The starting design is a nanobody modelled against serine acetyltransferase, with its binding loops resting on a patch of strands and loops. Structures and binding outcomes here are all computed, not measured.

Target sequence: MDIPTSTRIDGNPIVHHPVGLVISDNAHIENNVQLRQNTTIGVRRSGGPAPRLREGADIGANVVILGGVTVGERATIGAGSVVLIDIPPGAIAVGNPARIVRKDQ

Starting nanobody: QVQLVESGGGLVQPGGRLRLSCAASGFTFRILLMQWYRQSPGTERELVAAIDDDGDYIDYGDSVKGRFTISRDNAKTTVYLEMNSLKPEDTATYYCSAITLYGQYWGRGTQVTVSS

Co-folded model of the target and the binder:
Amino acid sequence: MDIPTSTRIDGNPIVHHPVGLVISDNAHIENNVQLRQNTTIGVRRSGGPAPRLREGADIGANVVILGGVTVGERATIGAGSVVLIDIPPGAIAVGNPARIVRKDQ
Amino acid sequence: QVQLVESGGGLVQPGGRLRLSCAASGFTFRILLMQWYRQSPGTERELVAAIDDDGDYIDYGDSVKGRFTISRDNAKTTVYLEMNSLKPEDTATYYCSAITLYGQYWGRGTQVTVSS
């Protein structure tokens, strides 16, 4: 697990399997975000904006979240997804590139 | 152990119909999306249809819209693909897939051959 000390974490993320978890120092991880193995949360380009994961977002294994996107409160990201767009609160998104398959939970 | 088992493939004439089934078993965690993919030799797998866990989200590949219908039986954790107006271009191995928080799982596939 590689989380720089400058990464903003607003509480206690829940890390299920920390192997291969990489989070950019510019990322913002809110409270109760769930993270799983082989997941990258980072910038698309050096110096670019990093993702914000809102409270309770549930991130599957083998996920890539890149750029200045927001993963909304309690949103679910299916395993293997590549998230390049904002995900609404409560939504479920899957795929590479990820698409919204359910808008509200 | 988690398992996806496809059935219902076969040989059919152009314009014919087939119904594929995919039975999911051994999953102790939520399945977020069930999908049908197909692949002909020498090509990449192509999304055919998708359905979410309560049936509210349904999507189709452009080449099958209006001819194929995905549905599910939640009591049996089974997903179906009704294939109508079959064309030779629909010939492929059809794979069932399940996306979870932990991985994407695949069945072994069932062959559909559309030929006169």

Numbering runs sequentially along each chain, not by an antibody scheme. In CDR1, L32 lies against target T76 and I92, and L33 against target V101. In CDR2, D52, D53 and D54 form salt bridges with target R102, while Y57 hydrogen-bonds to target R99 and touches target V101. In CDR3, I99 meets target G78 and V94, Y102 meets target R36, and the backbones of T100 and L101 hydrogen-bond to those of target A79 and A61.

Every change is to the nanobody, and each mutant is built from and compared with the baseline, the best design so far.

## R30T and L33Y

Is predicted binding tighter, looser or the same with R30T and L33Y? Looser. Threonine removes a positive charge near target R102, while tyrosine adds bulk where leucine touches target V101. Crowding could outweigh the eased repulsion, but there is no reliable pose to check.

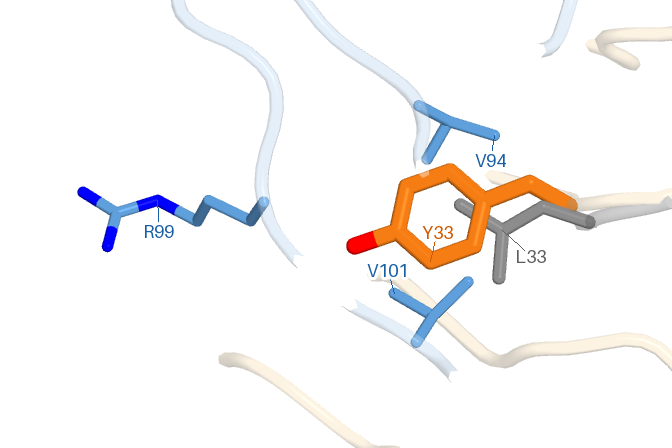
L33Y beside target V94, R99 and V101, with the old side chain gray, the new one orange and target residues blue. Throughout, dashed lines are the polar contacts of just the one model drawn; the text goes by what most predictions agree on, which may be fewer bonds.

## D53S and L101N

Does the D53S and L101N mutant lose predicted affinity? Yes, it does. Serine cannot keep the salt bridge to target R102, and polar asparagine replaces a leucine nestled against target R36, D58, G60 and T76. Either could be costly, and the pose is uncertain.

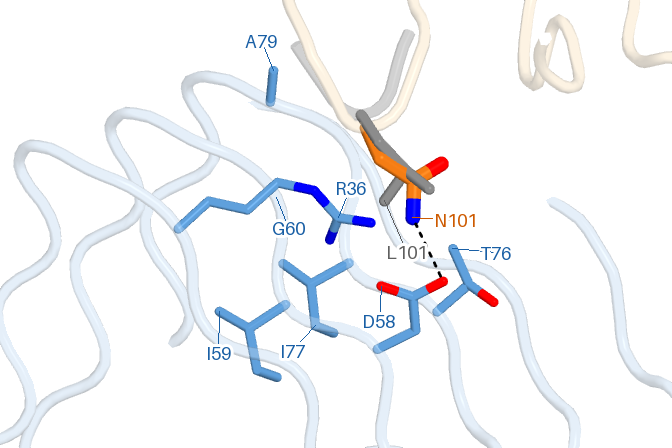
L101N among target R36, D58, G60 and T76.

## Y57H and T100K

Do Y57H and T100K make the nanobody less effective at binding in the model? Yes, far less. Histidine shortens the side chain that reaches target R99 and V101, and lysine brings positive charge toward an arginine-rich surface. With no dependable pose, both explanations remain guesses.

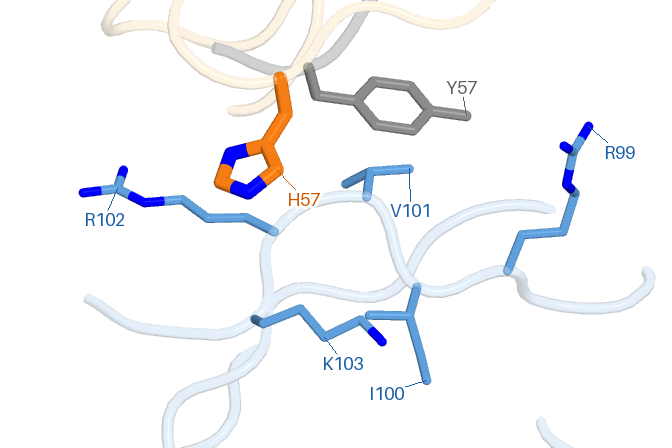
Y57H near target R99, I100 and V101.

## T100V and L101A

Where does T100V with L101A rank in predicted binding? Far below the baseline. Valine removes threonine's hydroxyl, and alanine strips away most of the leucine that lies against target R36 and its neighbours. Lost packing is plausible, though the model cannot place this mutant with confidence.

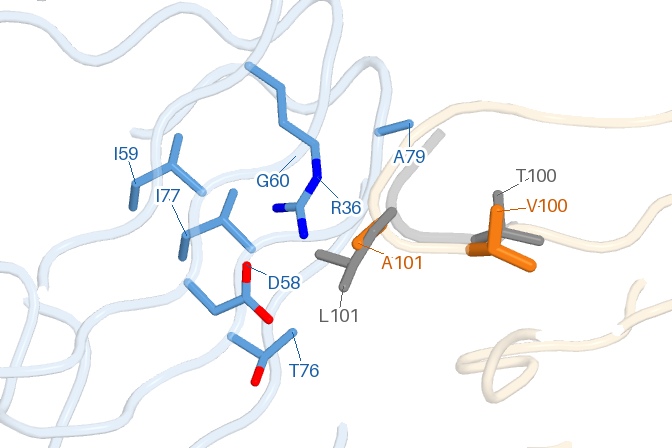
L101A and T100V with target R36, D58, G60 and A79.

## L101D

What is the predicted verdict on L101D? Much looser binding, with no trustworthy pose. Although target R36 might offer a charge partner, target D58 is also close. Trading a nonpolar side chain for a carboxylate probably brings both repulsion and the cost of shedding water.

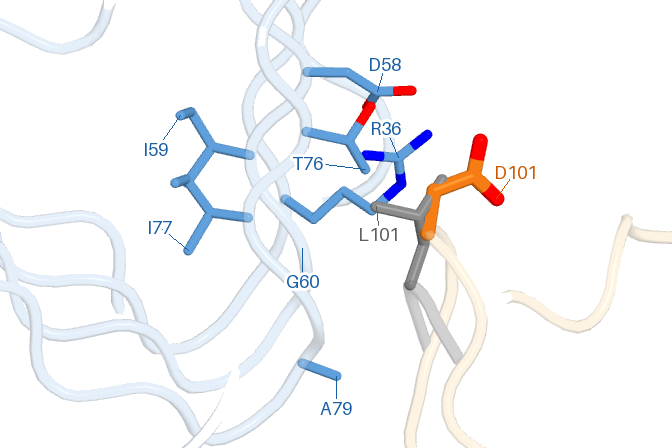
L101D beside target R36, D58 and G60.

## L101V

Is L101V expected to cost affinity? No, it gains affinity and becomes the baseline. Valine gives up target D58 and T76 but keeps R36, G60 and the backbone bond to A61. Nanobody L33 also gains contact with target V94. A compact nonpolar group may let the loops settle better.

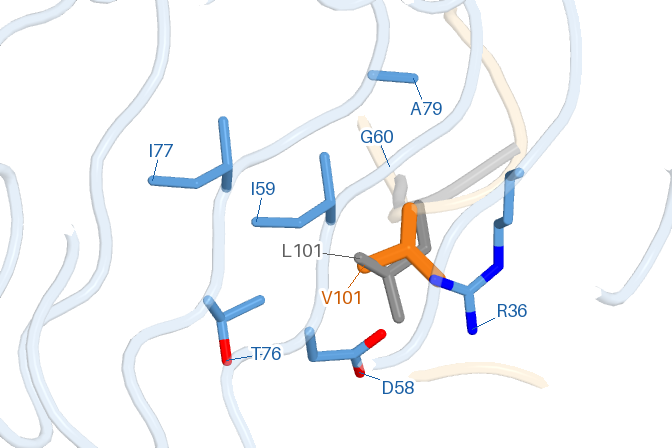
L101V among target R36, D58, G60 and T76.

## L33V

Does L33V make for a less effective binder in the model? Yes, less effective. Valine touches target V94 just as leucine does, and nanobody D59 even gains a salt bridge to target R99. These contacts do not explain the decline.

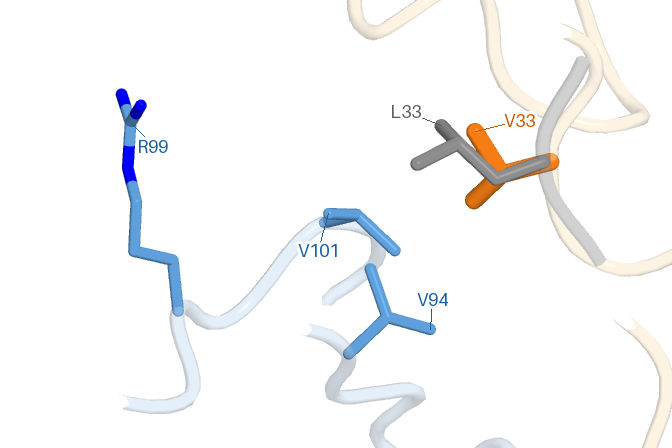
L33V near target V94, R99 and V101.

## Y57I and D59Y

How does Y57I with D59Y compare with the baseline? Its predicted binding falls far below. I57 loses tyrosine's hold on target R99 and V101, while Y59, like the aspartate, only grazes target R99. Nanobody I58 picks up target V101, but L33 loses target V94 and I99 loses target G78, suggesting that the disturbance spreads.

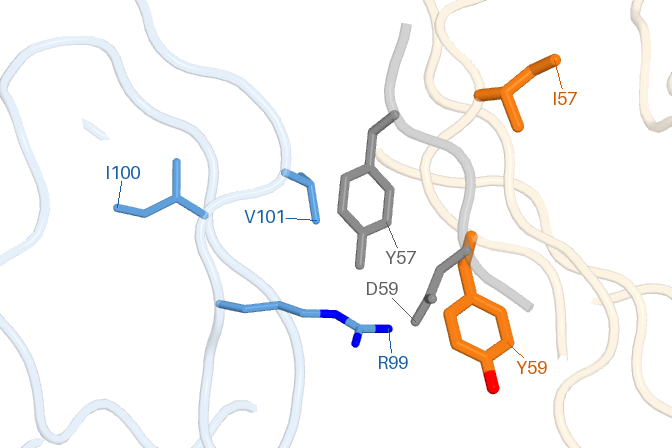
Y57I and D59Y beside target R99, I100 and V101.

## L32Y and D52K

Should L32Y with D52K bind more tightly, more loosely or the same? Far more loosely, the model predicts. Tyrosine enlarges the side chain against target T76 and I92, and lysine turns an attraction to target R102 into a likely repulsion. No credible pose emerges to separate their effects.

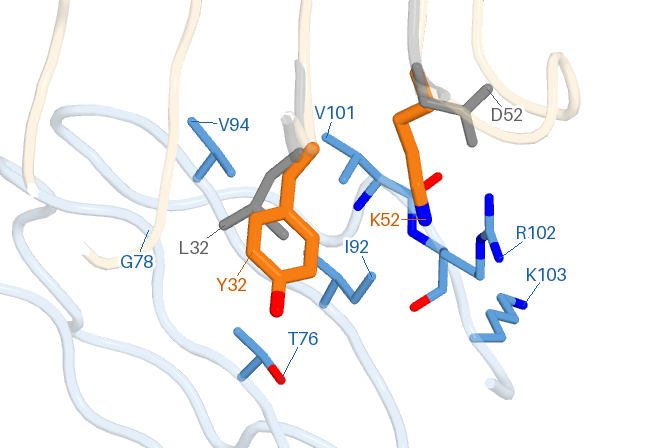
L32Y and D52K, laid onto the earlier design's pose, near target T76, I92 and R102.

## D59E and G103D

Do D59E and G103D sacrifice predicted affinity? No, affinity rises, and both join the baseline. Glutamate, one carbon longer, turns a glancing contact with target R99 into a salt bridge. D103 only brushes target A79, as glycine does, and nanobody V101 loses target G60. The bridge is an appealing explanation, but neither change is tested alone.

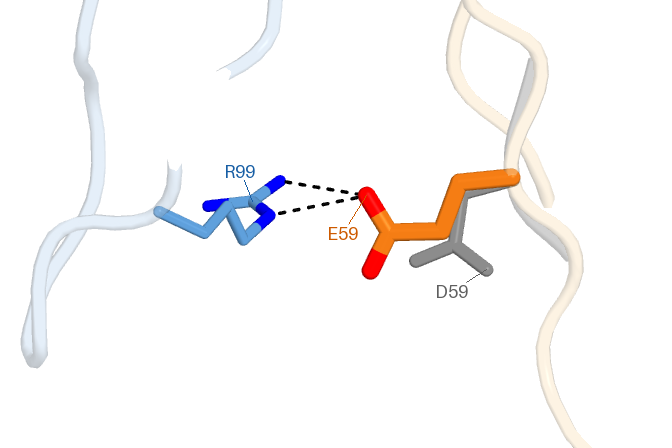
D59E beside target R99.

## T100E

Does T100E make modelled binding less effective? Yes, it does. The backbone bond to target A79 survives, so the contacts leave the loss unexplained. Glutamate finds no new partner, and may suit the loop's shape less well than threonine.

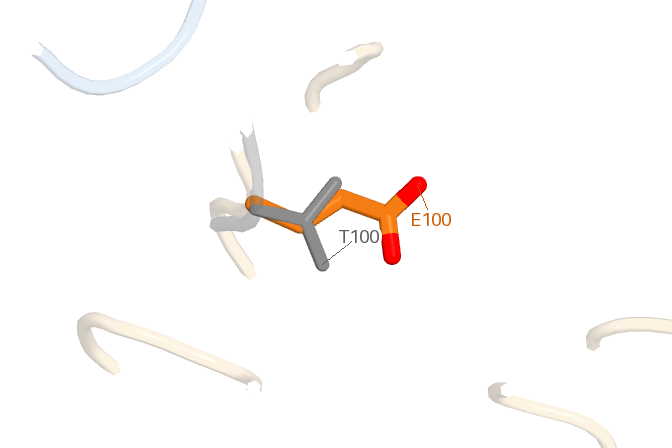
T100E, with no target residue close enough to be drawn.

## L32Y and Y57I

Where does the model rank L32Y with Y57I for binding? Far below the baseline. Y32 keeps leucine's contacts with target T76 and I92, but I57 lets go of target V101, which nanobody I58 touches instead. This echoes the earlier Y57I mutant and casts suspicion on that change without isolating it.

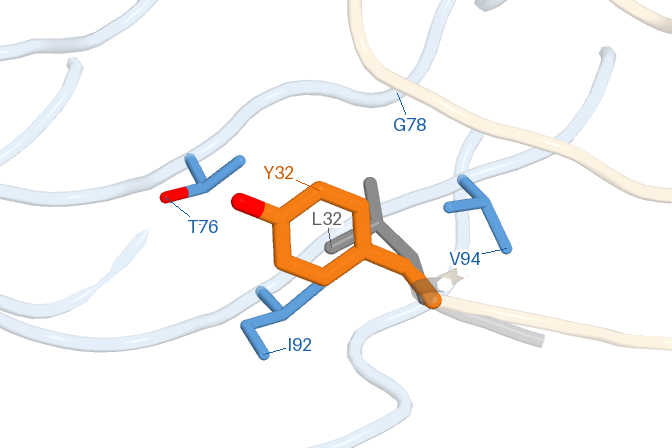
L32Y against target T76, G78, I92 and V94.

## L32T and D52W

Is computed binding tighter, looser or unchanged with L32T and D52W? Much looser. Threonine offers target T76 and I92 less nonpolar surface, and tryptophan replaces the salt bridge to target R102 with a bulky ring. A gap or a clash could result, but the pose is too uncertain to tell.

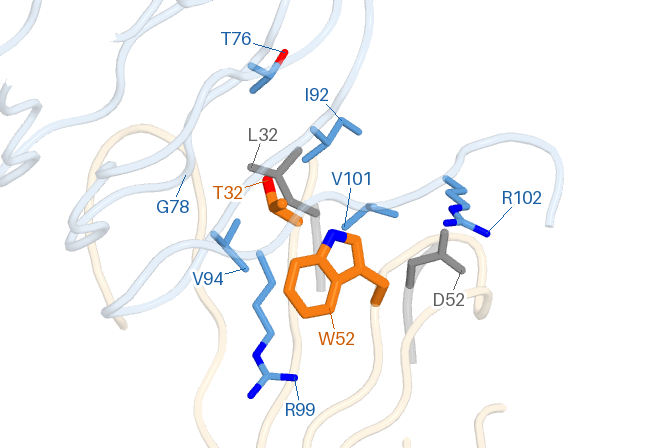
L32T and D52W near target T76, I92 and R102.

## F29S and D52G

Does the F29S and D52G mutant give up predicted affinity? No, it gains, and both changes enter the baseline. Neither residue at 29 holds a steady target contact. G52 drops the salt bridge to target R102 and merely skims target V101, while nanobody V101 regains target G60.

That bridge is therefore dispensable in this setting. Extra room at 52 may help, which would fit the poor showing of the lysine and tryptophan mutants, but F29S could also act through loop shape.

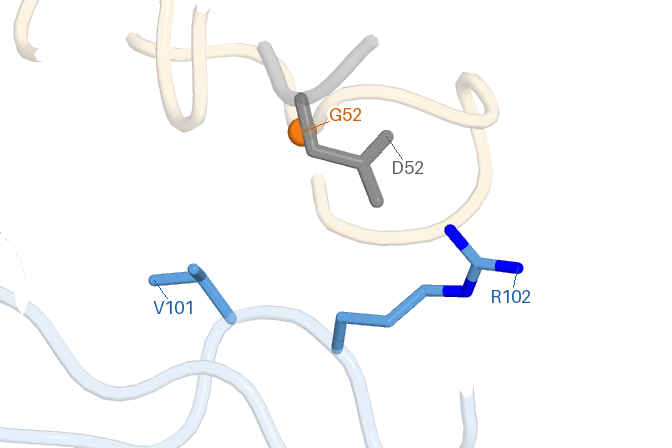
D52G beside target V101 and R102.

## D54I and Y57Q

Are D54I and Y57Q predicted to make binding less effective? Yes, by a wide margin. I54 still lies against target R102 but cannot form a salt bridge. Q57 keeps target V101 while losing target I100 and the hydrogen bond to target R99. Weakening both arginine contacts together probably accounts for the drop.

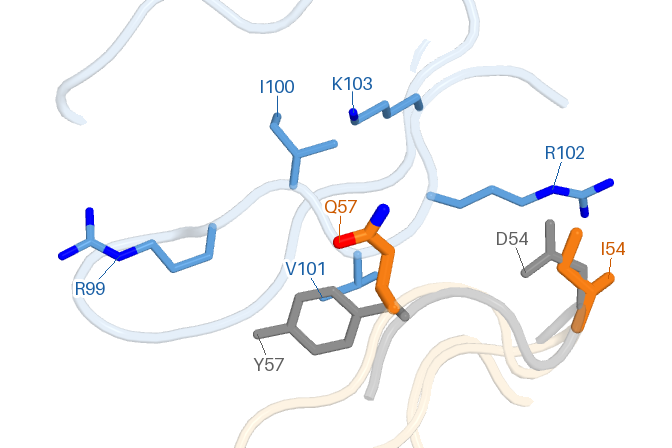
Y57Q and D54I along target R99, I100, V101 and R102.

## Y57D and V101F

How does Y57D with V101F rank for predicted binding? Far below the baseline. D57 makes only faint contacts where tyrosine holds target R99, I100 and V101. F101 keeps valine's contacts and adds target D58 and T76, but the pose shifts.

Nanobody Y102 gains target H17, while R30 loses its hydrogen bond to target Q105, L32 leaves target I92, and D53 loses its bridge to target R102. More contact at one position need not improve the whole fit.

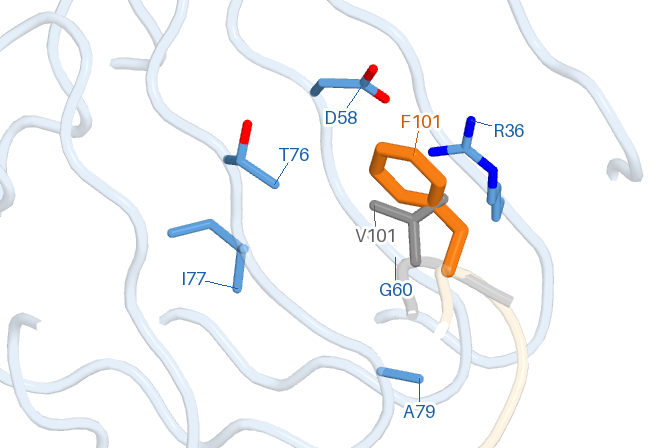
V101F among target R36, D58, G60 and T76.

## Q35F and Y57F

What verdict does the model give Q35F with Y57F? Looser binding. F35 loses glutamine's faint touch on target R99. F57 rests against target R99 and V101, but loses target I100 and has no hydroxyl for the hydrogen bond. The drop is milder than in the other mutants at 57, hinting that a six-membered aromatic ring does part of tyrosine's job.

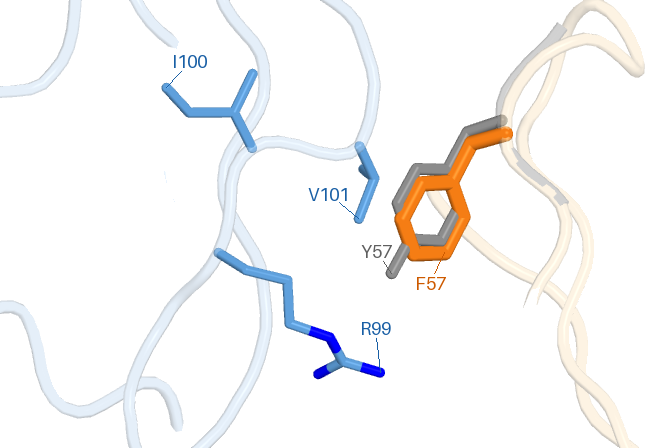
Y57F beside target R99, I100 and V101.

## Y57V and V101F

Does Y57V with V101F lose computed affinity? Yes, a great deal. Valine lacks the ring and hydroxyl that engage target R99, I100 and V101, while phenylalanine may crowd the site beside target R36 and G60. Without a reliable pose, the blame cannot be divided.

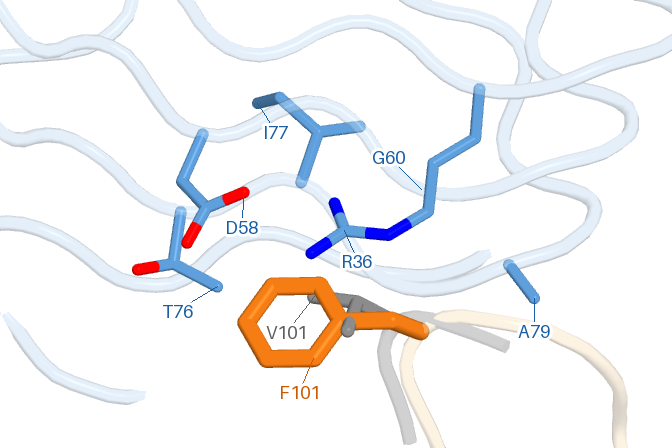
V101F near target R36, G60 and A79.

## The resulting design

The best design carries F29S, D52G, D59E, L101V and G103D. Its predicted binding is far better than the starting design's, and its interface is modelled with confidence.

Final nanobody: QVQLVESGGGLVQPGGRLRLSCAASGFTSRILLMQWYRQSPGTERELVAAIGDDGDYIEYGDSVKGRFTISRDNAKTTVYLEMNSLKPEDTATYYCSAITVYDQYWGRGTQVTVSS

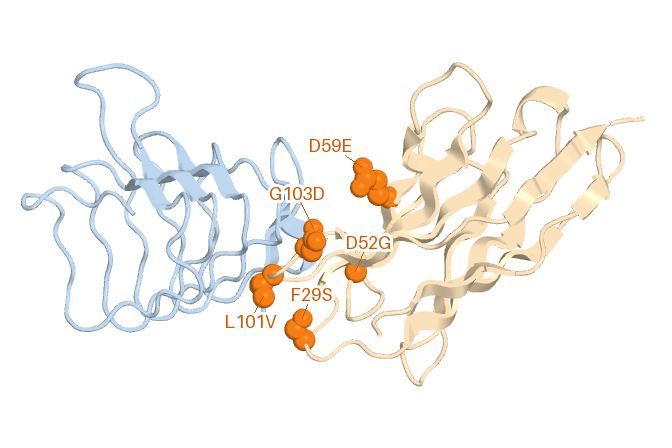
The whole final complex, with the target pale blue, the nanobody pale orange and side chains that differ from the start as orange spheres.

## What this target wants

The predictions favor a CDR3 whose backbone bonds to target A79 and A61, with threonine at nanobody position 100 and a compact nonpolar residue at 101. Changes tested alone show valine beating leucine at 101, while aspartate there and glutamate at 100 do harm.

They also favor nonpolar packing from nanobody L32, L33 and I99 across target T76, G78, I92, V94 and V101, with leucine preferred to valine at 33. Nanobody Y102 covers target R36, and R30 hydrogen-bonds to target Q105.

In CDR2, the preferred arrangement has acidic D53 and D54 facing target R102, E59 reaching target R99, and glycine at 52. Nanobody Y57 supplies both a ring for target I100 and V101 and a hydroxyl for target R99, and every mutant replacing it fares worse. The predictions argue against losing that tyrosine, or placing large residues at 52 or 101, though these cautions all rest on paired changes.